The target was a glutaredoxin-like protein from Actinomycetes, and the binder was a 120-residue nanobody, numbered sequentially along its chain.

Target sequence: MADSQASTSPQSSDRQAIEVYWRPGCPFCRRLMRALRGSGLTLREVNIWEDAEAAARVRSVADGNETVPTVFIGDRALVNPSSRQVFAAIGHQPPPRLWDRLRGR

Starting nanobody: QVQLQESGGGLVQAGGSLRLSCAASGSISSIRIWGWYRQAPGKEREFVAGITRKGKTNYADSVKGRFTISRDNDTVYLQMNSLKPEDTAVYYCAAAAPLGGSPNTLERYWGQGTQVTVSS

Modelled complex:
Amino acid sequence: MADSQASTSPQSSDRQAIEVYWRPGCPFCRRLMRALRGSGLTLREVNIWEDAEAAARVRSVADGNETVPTVFIGDRALVNPSSRQVFAAIGHQPPPRLWDRLRGR
Amino acid sequence: QVQLQESGGGLVQAGGSLRLSCAASGSISSIRIWGWYRQAPGKEREFVAGITRKGKTNYADSVKGRFTISRDNDTVYLQMNSLKPEDTAVYYCAAAAPLGGSPNTLERYWGQGTQVTVSS
Repeated sequence: MADSQASTSPQSSDRQAIEVYWRPGCPFCRRLMRALRGSGLTLREVNIWEDAEAAARVRSVADGNETVPTVFIGDRALVNPSSRQVFAAIGHQPPPRLWDRLRGR
Repeated sequence: QVQLQESGGGLVQAGGSLRLSCAASGSISSIRIWGWYRQAPGKEREFVAGITRKGKTNYADSVKGRFTISRDNDTVYLQMNSLKPEDTAVYYCAAAAPLGGSPNTLERYWGQGTQVTVSS
């Protein structure tokens, strides 16, 4: 089935699965994953050095290179993105967890 | 928006050849990468081959040396030689194009798929 519904079936929430492809020793990867975890997002983290199919998937969107970090969100692929770019791709500002709780009680 | 239409699938004996075609329409000038993926029964969709607008090609290890991707304007081809039963799958054409003005954010578009069946 096509995922034109943006993979809403299993979680039906406003969130898409966020897949972060990374490798050991990658400082950009560590910085990005730290920022994303700190915002309350659930990540599927994939080490491309341990998974040949994962490495090929990165090459399929990174002009044939194994550029990391690379983030997949539904049909979107973000090659070496900033955390702001990831937040924009999920459609909104960073999750306002604490802020909203203080306002809405 | 990009629409993709595959053709050329079918039934072939092991050792044979097939050539898949994929015609792109819509906002095709923005496409940066074309590709072929496949999905065998009970398996996840996997990358097969890709070609950039500049002509750089990339292949999955399992097809390297047997499959060749090429592009002629809006049409992408996959020449599949020395076919094996494990190549049996639905083959999907894909295209990736920048989204939102950011050069490193790509939206991927998919065709409906074409069945390739390789009999032993």

The site comprised a target helix bearing R59, S60 and V61, the following loop around D63, and a stretch from D75 to V79 with Q85 nearby. No experiment stands behind the structures or binding outcomes described here; all are predictions.

The first trial made N58I in CDR2 with N104S and R108K in CDR3, and was predicted to bind far less well than the starting nanobody, which remained the working design. The original N58 had hydrogen-bonded to target R59, N104 to target V79 and Q85, and R108 to the backbone of target G74 and D75. The variant could not be placed reliably, so the loss could not be traced to one mutation.

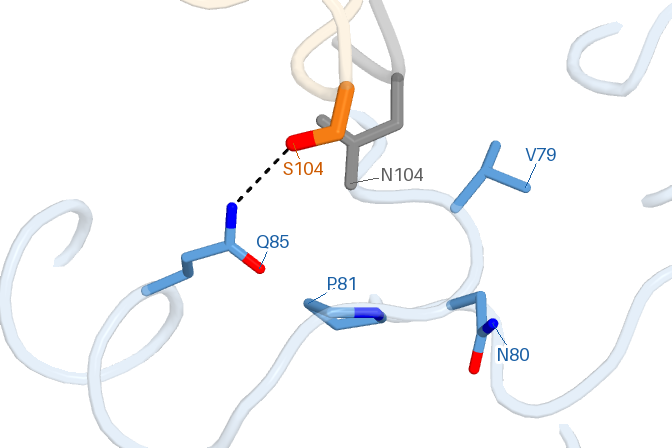
N104S beside target V79, N80, P81 and Q85, with the old side chain gray, the new one orange and target residues blue. These views use one predicted model apiece and draw its polar contacts as dashes; the text counts only contacts that most of the models share.

The I33K, L99D and E107Y form was modelled to grip the target far less tightly, and also lacked a dependable pose. It put charges where CDR1's I33 had rested on target V61 and CDR3's L99 on target R76, and removed the salt bridge from E107 to that arginine. Any of these changes could have been costly.

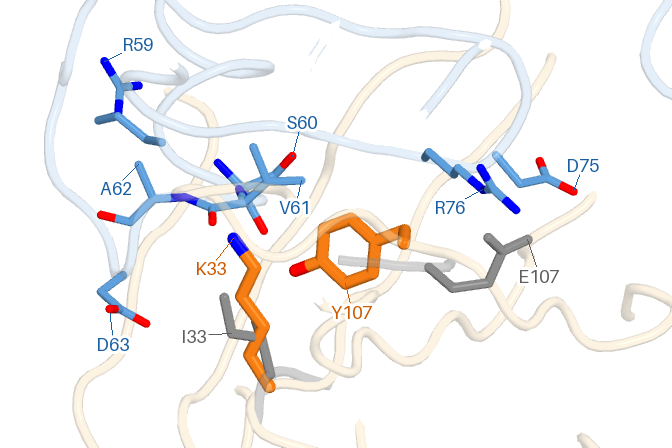
I33K and E107Y laid onto the earlier pose, near target V61, D75 and R76.

With K56R and L106V, predicted binding worsened. In CDR2, the arginine kept the lysine's hydrogen bonds to target D63 and N65 and added contact with G64, although binder N58 lost target R59. In CDR3, valine preserved the backbone bond to target A77 but no longer reached V61, suggesting that leucine's extra length mattered.

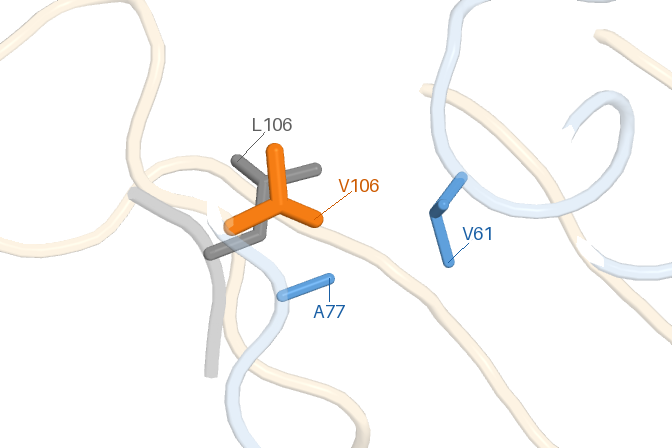
L106V with target V61 and A77.

The computed effect of T52Y, N58W and R108S was strongly unfavorable. Large rings replaced the CDR2 residues that had met target D63 and R59, while serine removed the long side chain lying on target F72 and D75. Crowding and lost packing were both plausible, but no credible pose emerged to distinguish them.

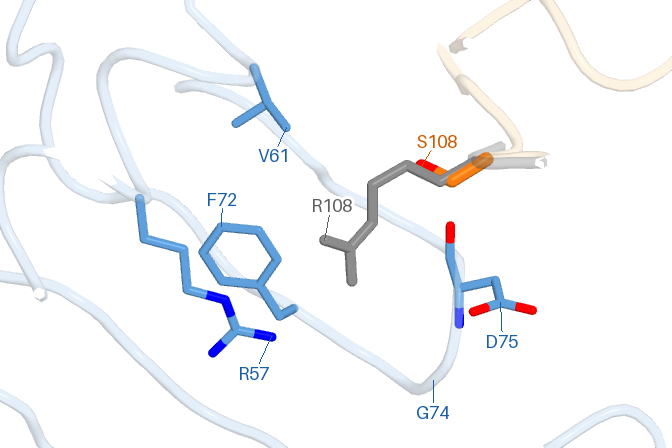
R108S laid onto the earlier pose, near target F72, G74 and D75.

Predicted binding by the K56S and L99V variant resembled that of the working design, which was retained. Serine gave up the lysine's hydrogen bonds to target D63 and N65, and valine only grazed target R76. Neither original side chain therefore seemed essential.

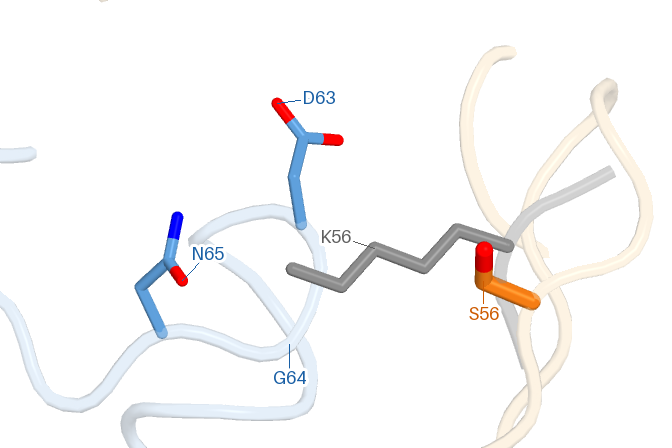
K56S beside target D63, G64 and N65.

A binder carrying N58I, T105N and E107M was expected to underperform the working design by a wide margin. It removed the polar partner of target R59, altered the residue resting on target L78 and neutralized the partner of target R76. With no trustworthy pose, their separate costs were unknown.

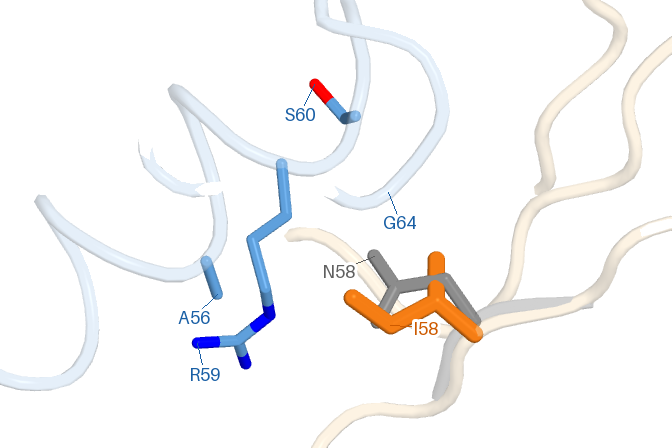
N58I laid onto the earlier pose, near target A56, R59, S60 and G64.

The N58I and L106Y form gripped less tightly in the model. Isoleucine lay against target R59 and G64 but could not make asparagine's side-chain hydrogen bond. Tyrosine kept the backbone bond to target A77, yet settled against A77 and V79 instead of V61. The new packing apparently did not repay these losses.

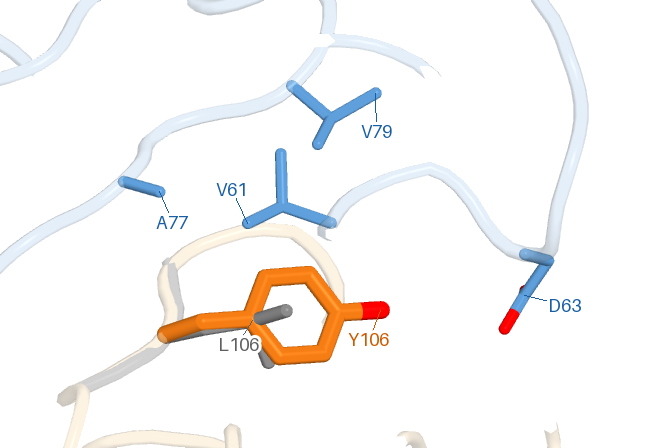
L106Y among target V61, D63, A77 and V79.

Computed binding also declined with L106M and E107G. Methionine left target V61 and A77 for R23, and glycine offered nothing to target R76. The whole nanobody shifted, and its framework residues Y37 and F47 lost target S60, suggesting that this part of CDR3 helped fix the orientation.

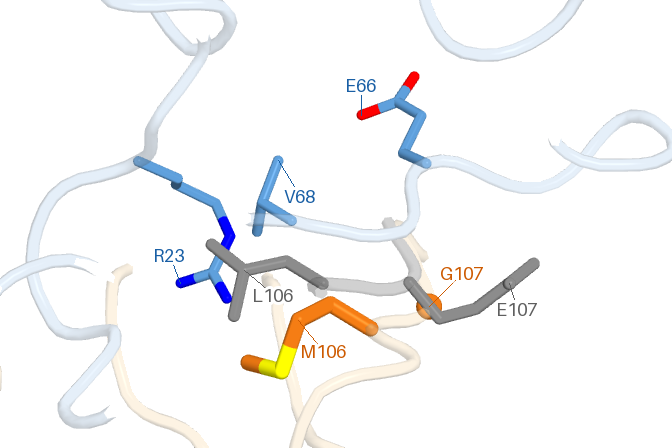
L106M and E107G near target R23, E66 and V68, with the old binder laid onto the new pose.

The predicted effect of I28T, E107D and R108L was favorable, and this variant became the working design. The shorter aspartate kept the salt bridge to target R76 without sitting close to the acidic target D75. Leucine retained the backbone bond and packing with D75 while removing a positive charge near target R57. Relief of these repulsions may have outweighed the lost contacts with target F72 and G74, though no mutation was tested alone. Position 28, in CDR1, made no lasting contact before or after.

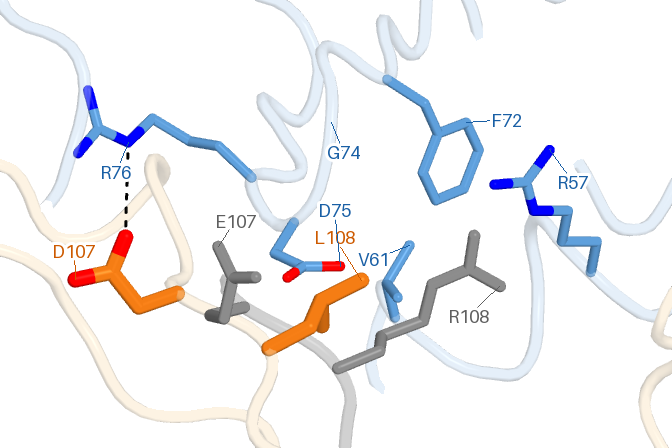
R108L and E107D near target R57, D75 and R76.

Predicted binding by the S102Q and T105I variant far surpassed that of the working design, and both CDR3 mutations were carried forward. Glutamine maintained serine's hydrogen bond to target Q85. Whereas threonine had by then packed only on target R76, isoleucine spanned R76, L78 and Q85. Burying more nonpolar surface was a likely contribution, although the two mutations were not separated and some packing elsewhere was lost.

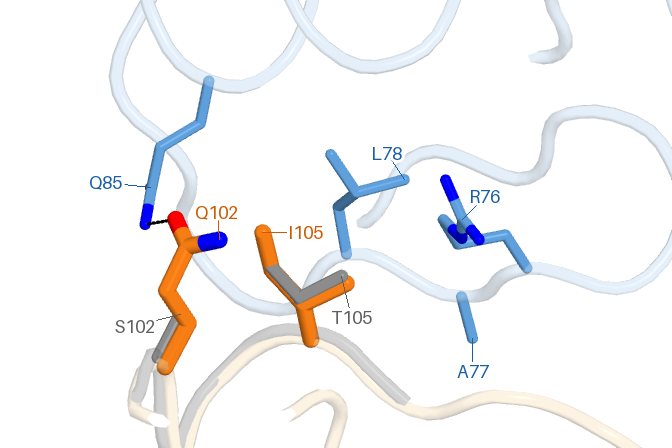
T105I and S102Q with target R76, A77, L78 and Q85.

Adding K56R, L99R and L106F gave a binder computed to fall far short of the working design. Binder R56 kept a backbone hydrogen bond with target D63 but stopped packing on it, and R99 brought a positive charge against target R76. Phenylalanine, like tyrosine earlier, traded target V61 for V79. Repulsion and displaced packing could both have contributed.

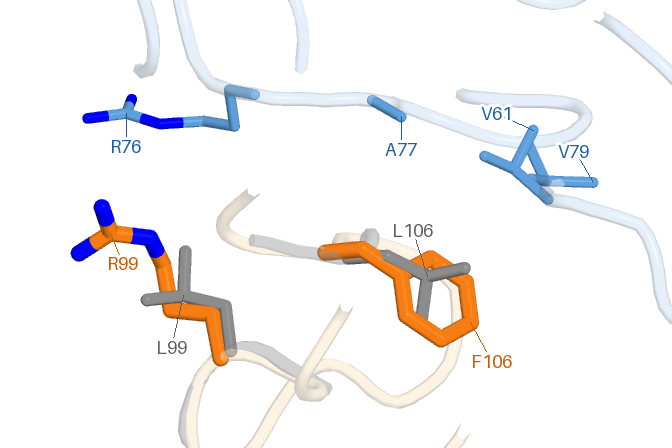
L106F and L99R near target V61, R76, A77 and V79.

The T52E and D107V form was predicted to hold the target far more weakly. Its pose was unresolved, but the chemistry suggested two problems: an acid now occupied a position beside target D63, and valine could not form the salt bridge to target R76.

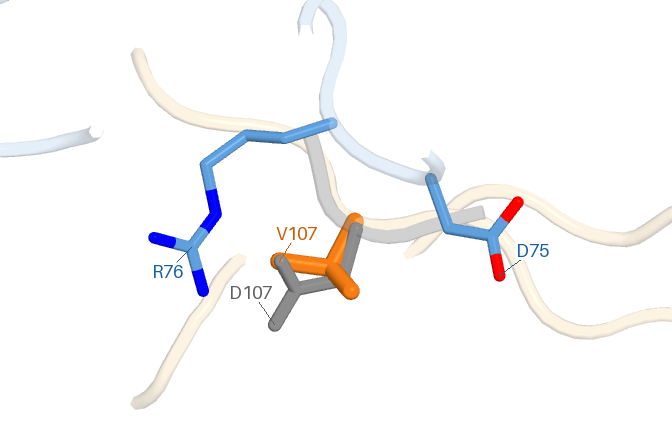
D107V laid onto the earlier pose, beside target D75 and R76.

With L99V and L108F, modelled binding held, and the working design was unchanged. Valine, like leucine, scarcely met target R76. Phenylalanine kept the contacts with target D75 and reached V61, while binder R32 lost its salt bridge to target D63 and Y37 its bond to target S60. Position 108 thus appeared to tolerate a larger hydrophobic group without clear benefit.

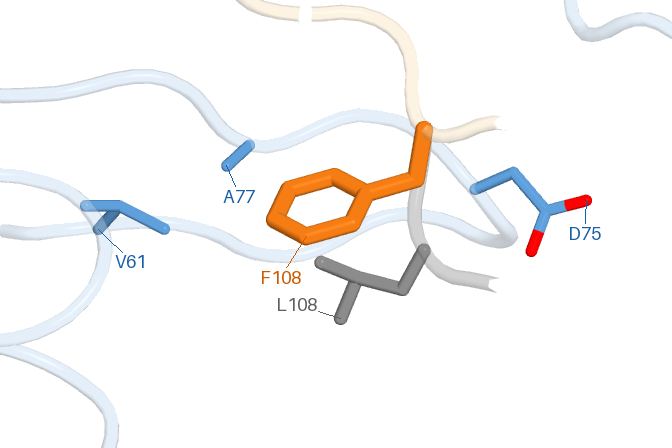
L108F with target V61, D75 and A77.

Y59A, N104E and I105V had a strongly unfavorable computed effect and yielded no reliable pose. Binder Y59, in CDR2, had bonded to target R59 through its backbone, which alanine could in principle still do. Glutamate lacked the side-chain hydrogen-bond donor that N104 had offered near target V79 and Q85, and valine shortened the group covering target L78. These remained possible explanations only.

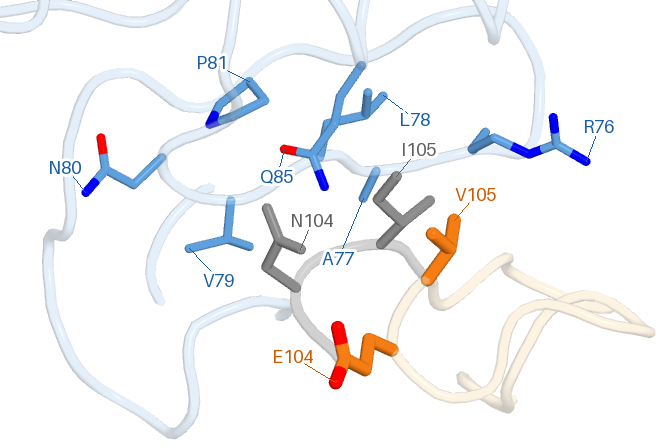
N104E and I105V laid onto the earlier pose, near target L78, V79 and Q85.

Predicted binding by the T52I, K56R and I105F variant trailed far behind that of the working design. Position 52 still only brushed target D63, and R56 again lost packing there. Phenylalanine kept target L78 and Q85 but moved from R76 to P81, while binder Q102 and N104 lost their hydrogen bonds to Q85. The ring may have been too bulky for that polar arrangement.

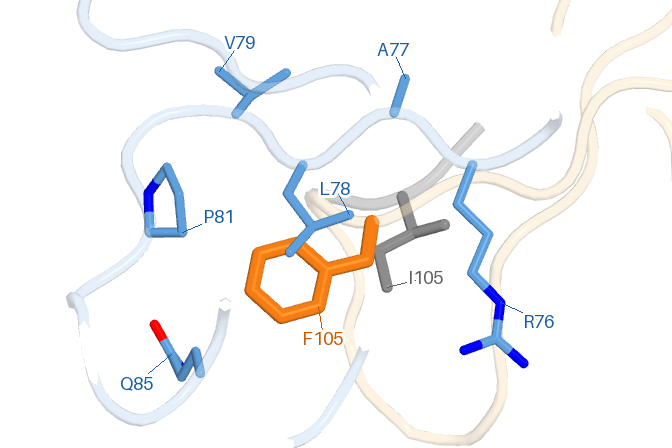
I105F near target R76, L78, P81 and Q85.

A binder carrying T52P and L108K was expected to underperform the working design. Proline packed against target D63, but binder K56 lost its hydrogen bond there. Lysine preserved leucine's contacts with target D75 without gaining a salt bridge, so the contacts explained the decline only in part.

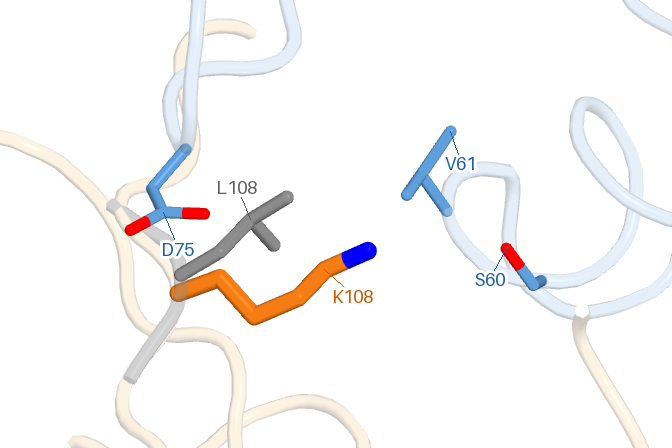
L108K with target S60, V61 and D75.

The I33S and N58H form gripped far less tightly in the model. Both new residues hydrogen-bonded to the backbone of target S60, but serine gave up the packing on target V61, and binder positions 58 and 59 both lost their hydrogen bonds to target R59. The new polar contacts seemed poor substitutes.

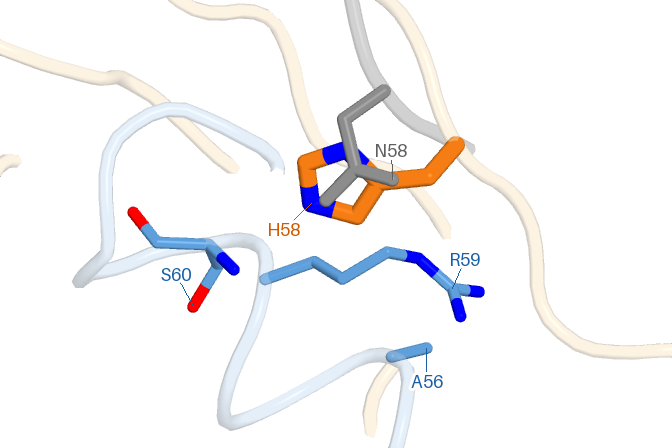
N58H beside target A56, R59 and S60.

The best design overall carried I28T, S102Q, T105I, E107D and R108L. It was predicted to bind far better than the starting nanobody, with a confidently modelled interface.

Final nanobody: QVQLQESGGGLVQAGGSLRLSCAASGSTSSIRIWGWYRQAPGKEREFVAGITRKGKTNYADSVKGRFTISRDNDTVYLQMNSLKPEDTAVYYCAAAAPLGGQPNILDLYWGQGTQVTVSS

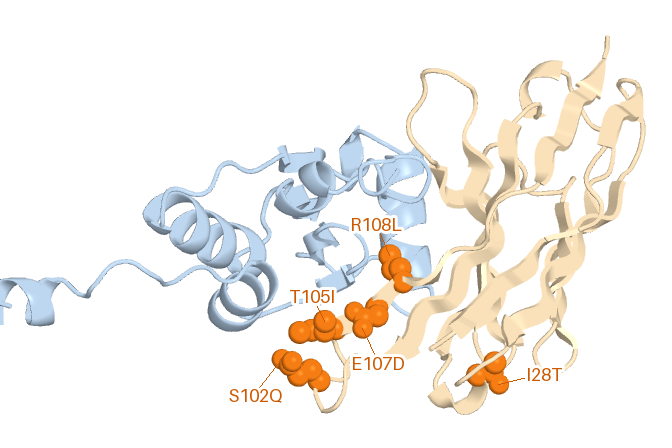
The final complex, with the target pale blue, the binder pale orange and side chains differing from the start as orange spheres.

The predictions favored a CDR3 whose backbone paired with target D75, A77 and V79 through binder positions 108, 106 and 104. Along it, they favored amides at 102 and 104 for target Q85, isoleucine at 105 over target L78, leucine at 106 against target V61, a short acid at 107 for target R76, and a hydrophobic residue at 108. On the helical side, the preferred design kept I33 against target V61, N58 bonded to target R59, and framework Y37 and F47 at target S60. Binder positions 56 and 99 accepted smaller residues. Because mutations always came in groups, the cautions were inferences: avoid like charges beside target D63 and R76, aromatic rings at binder positions 105 and 106, and any change that sacrifices the hydrogen bond to target R59 or the salt bridge to target R76.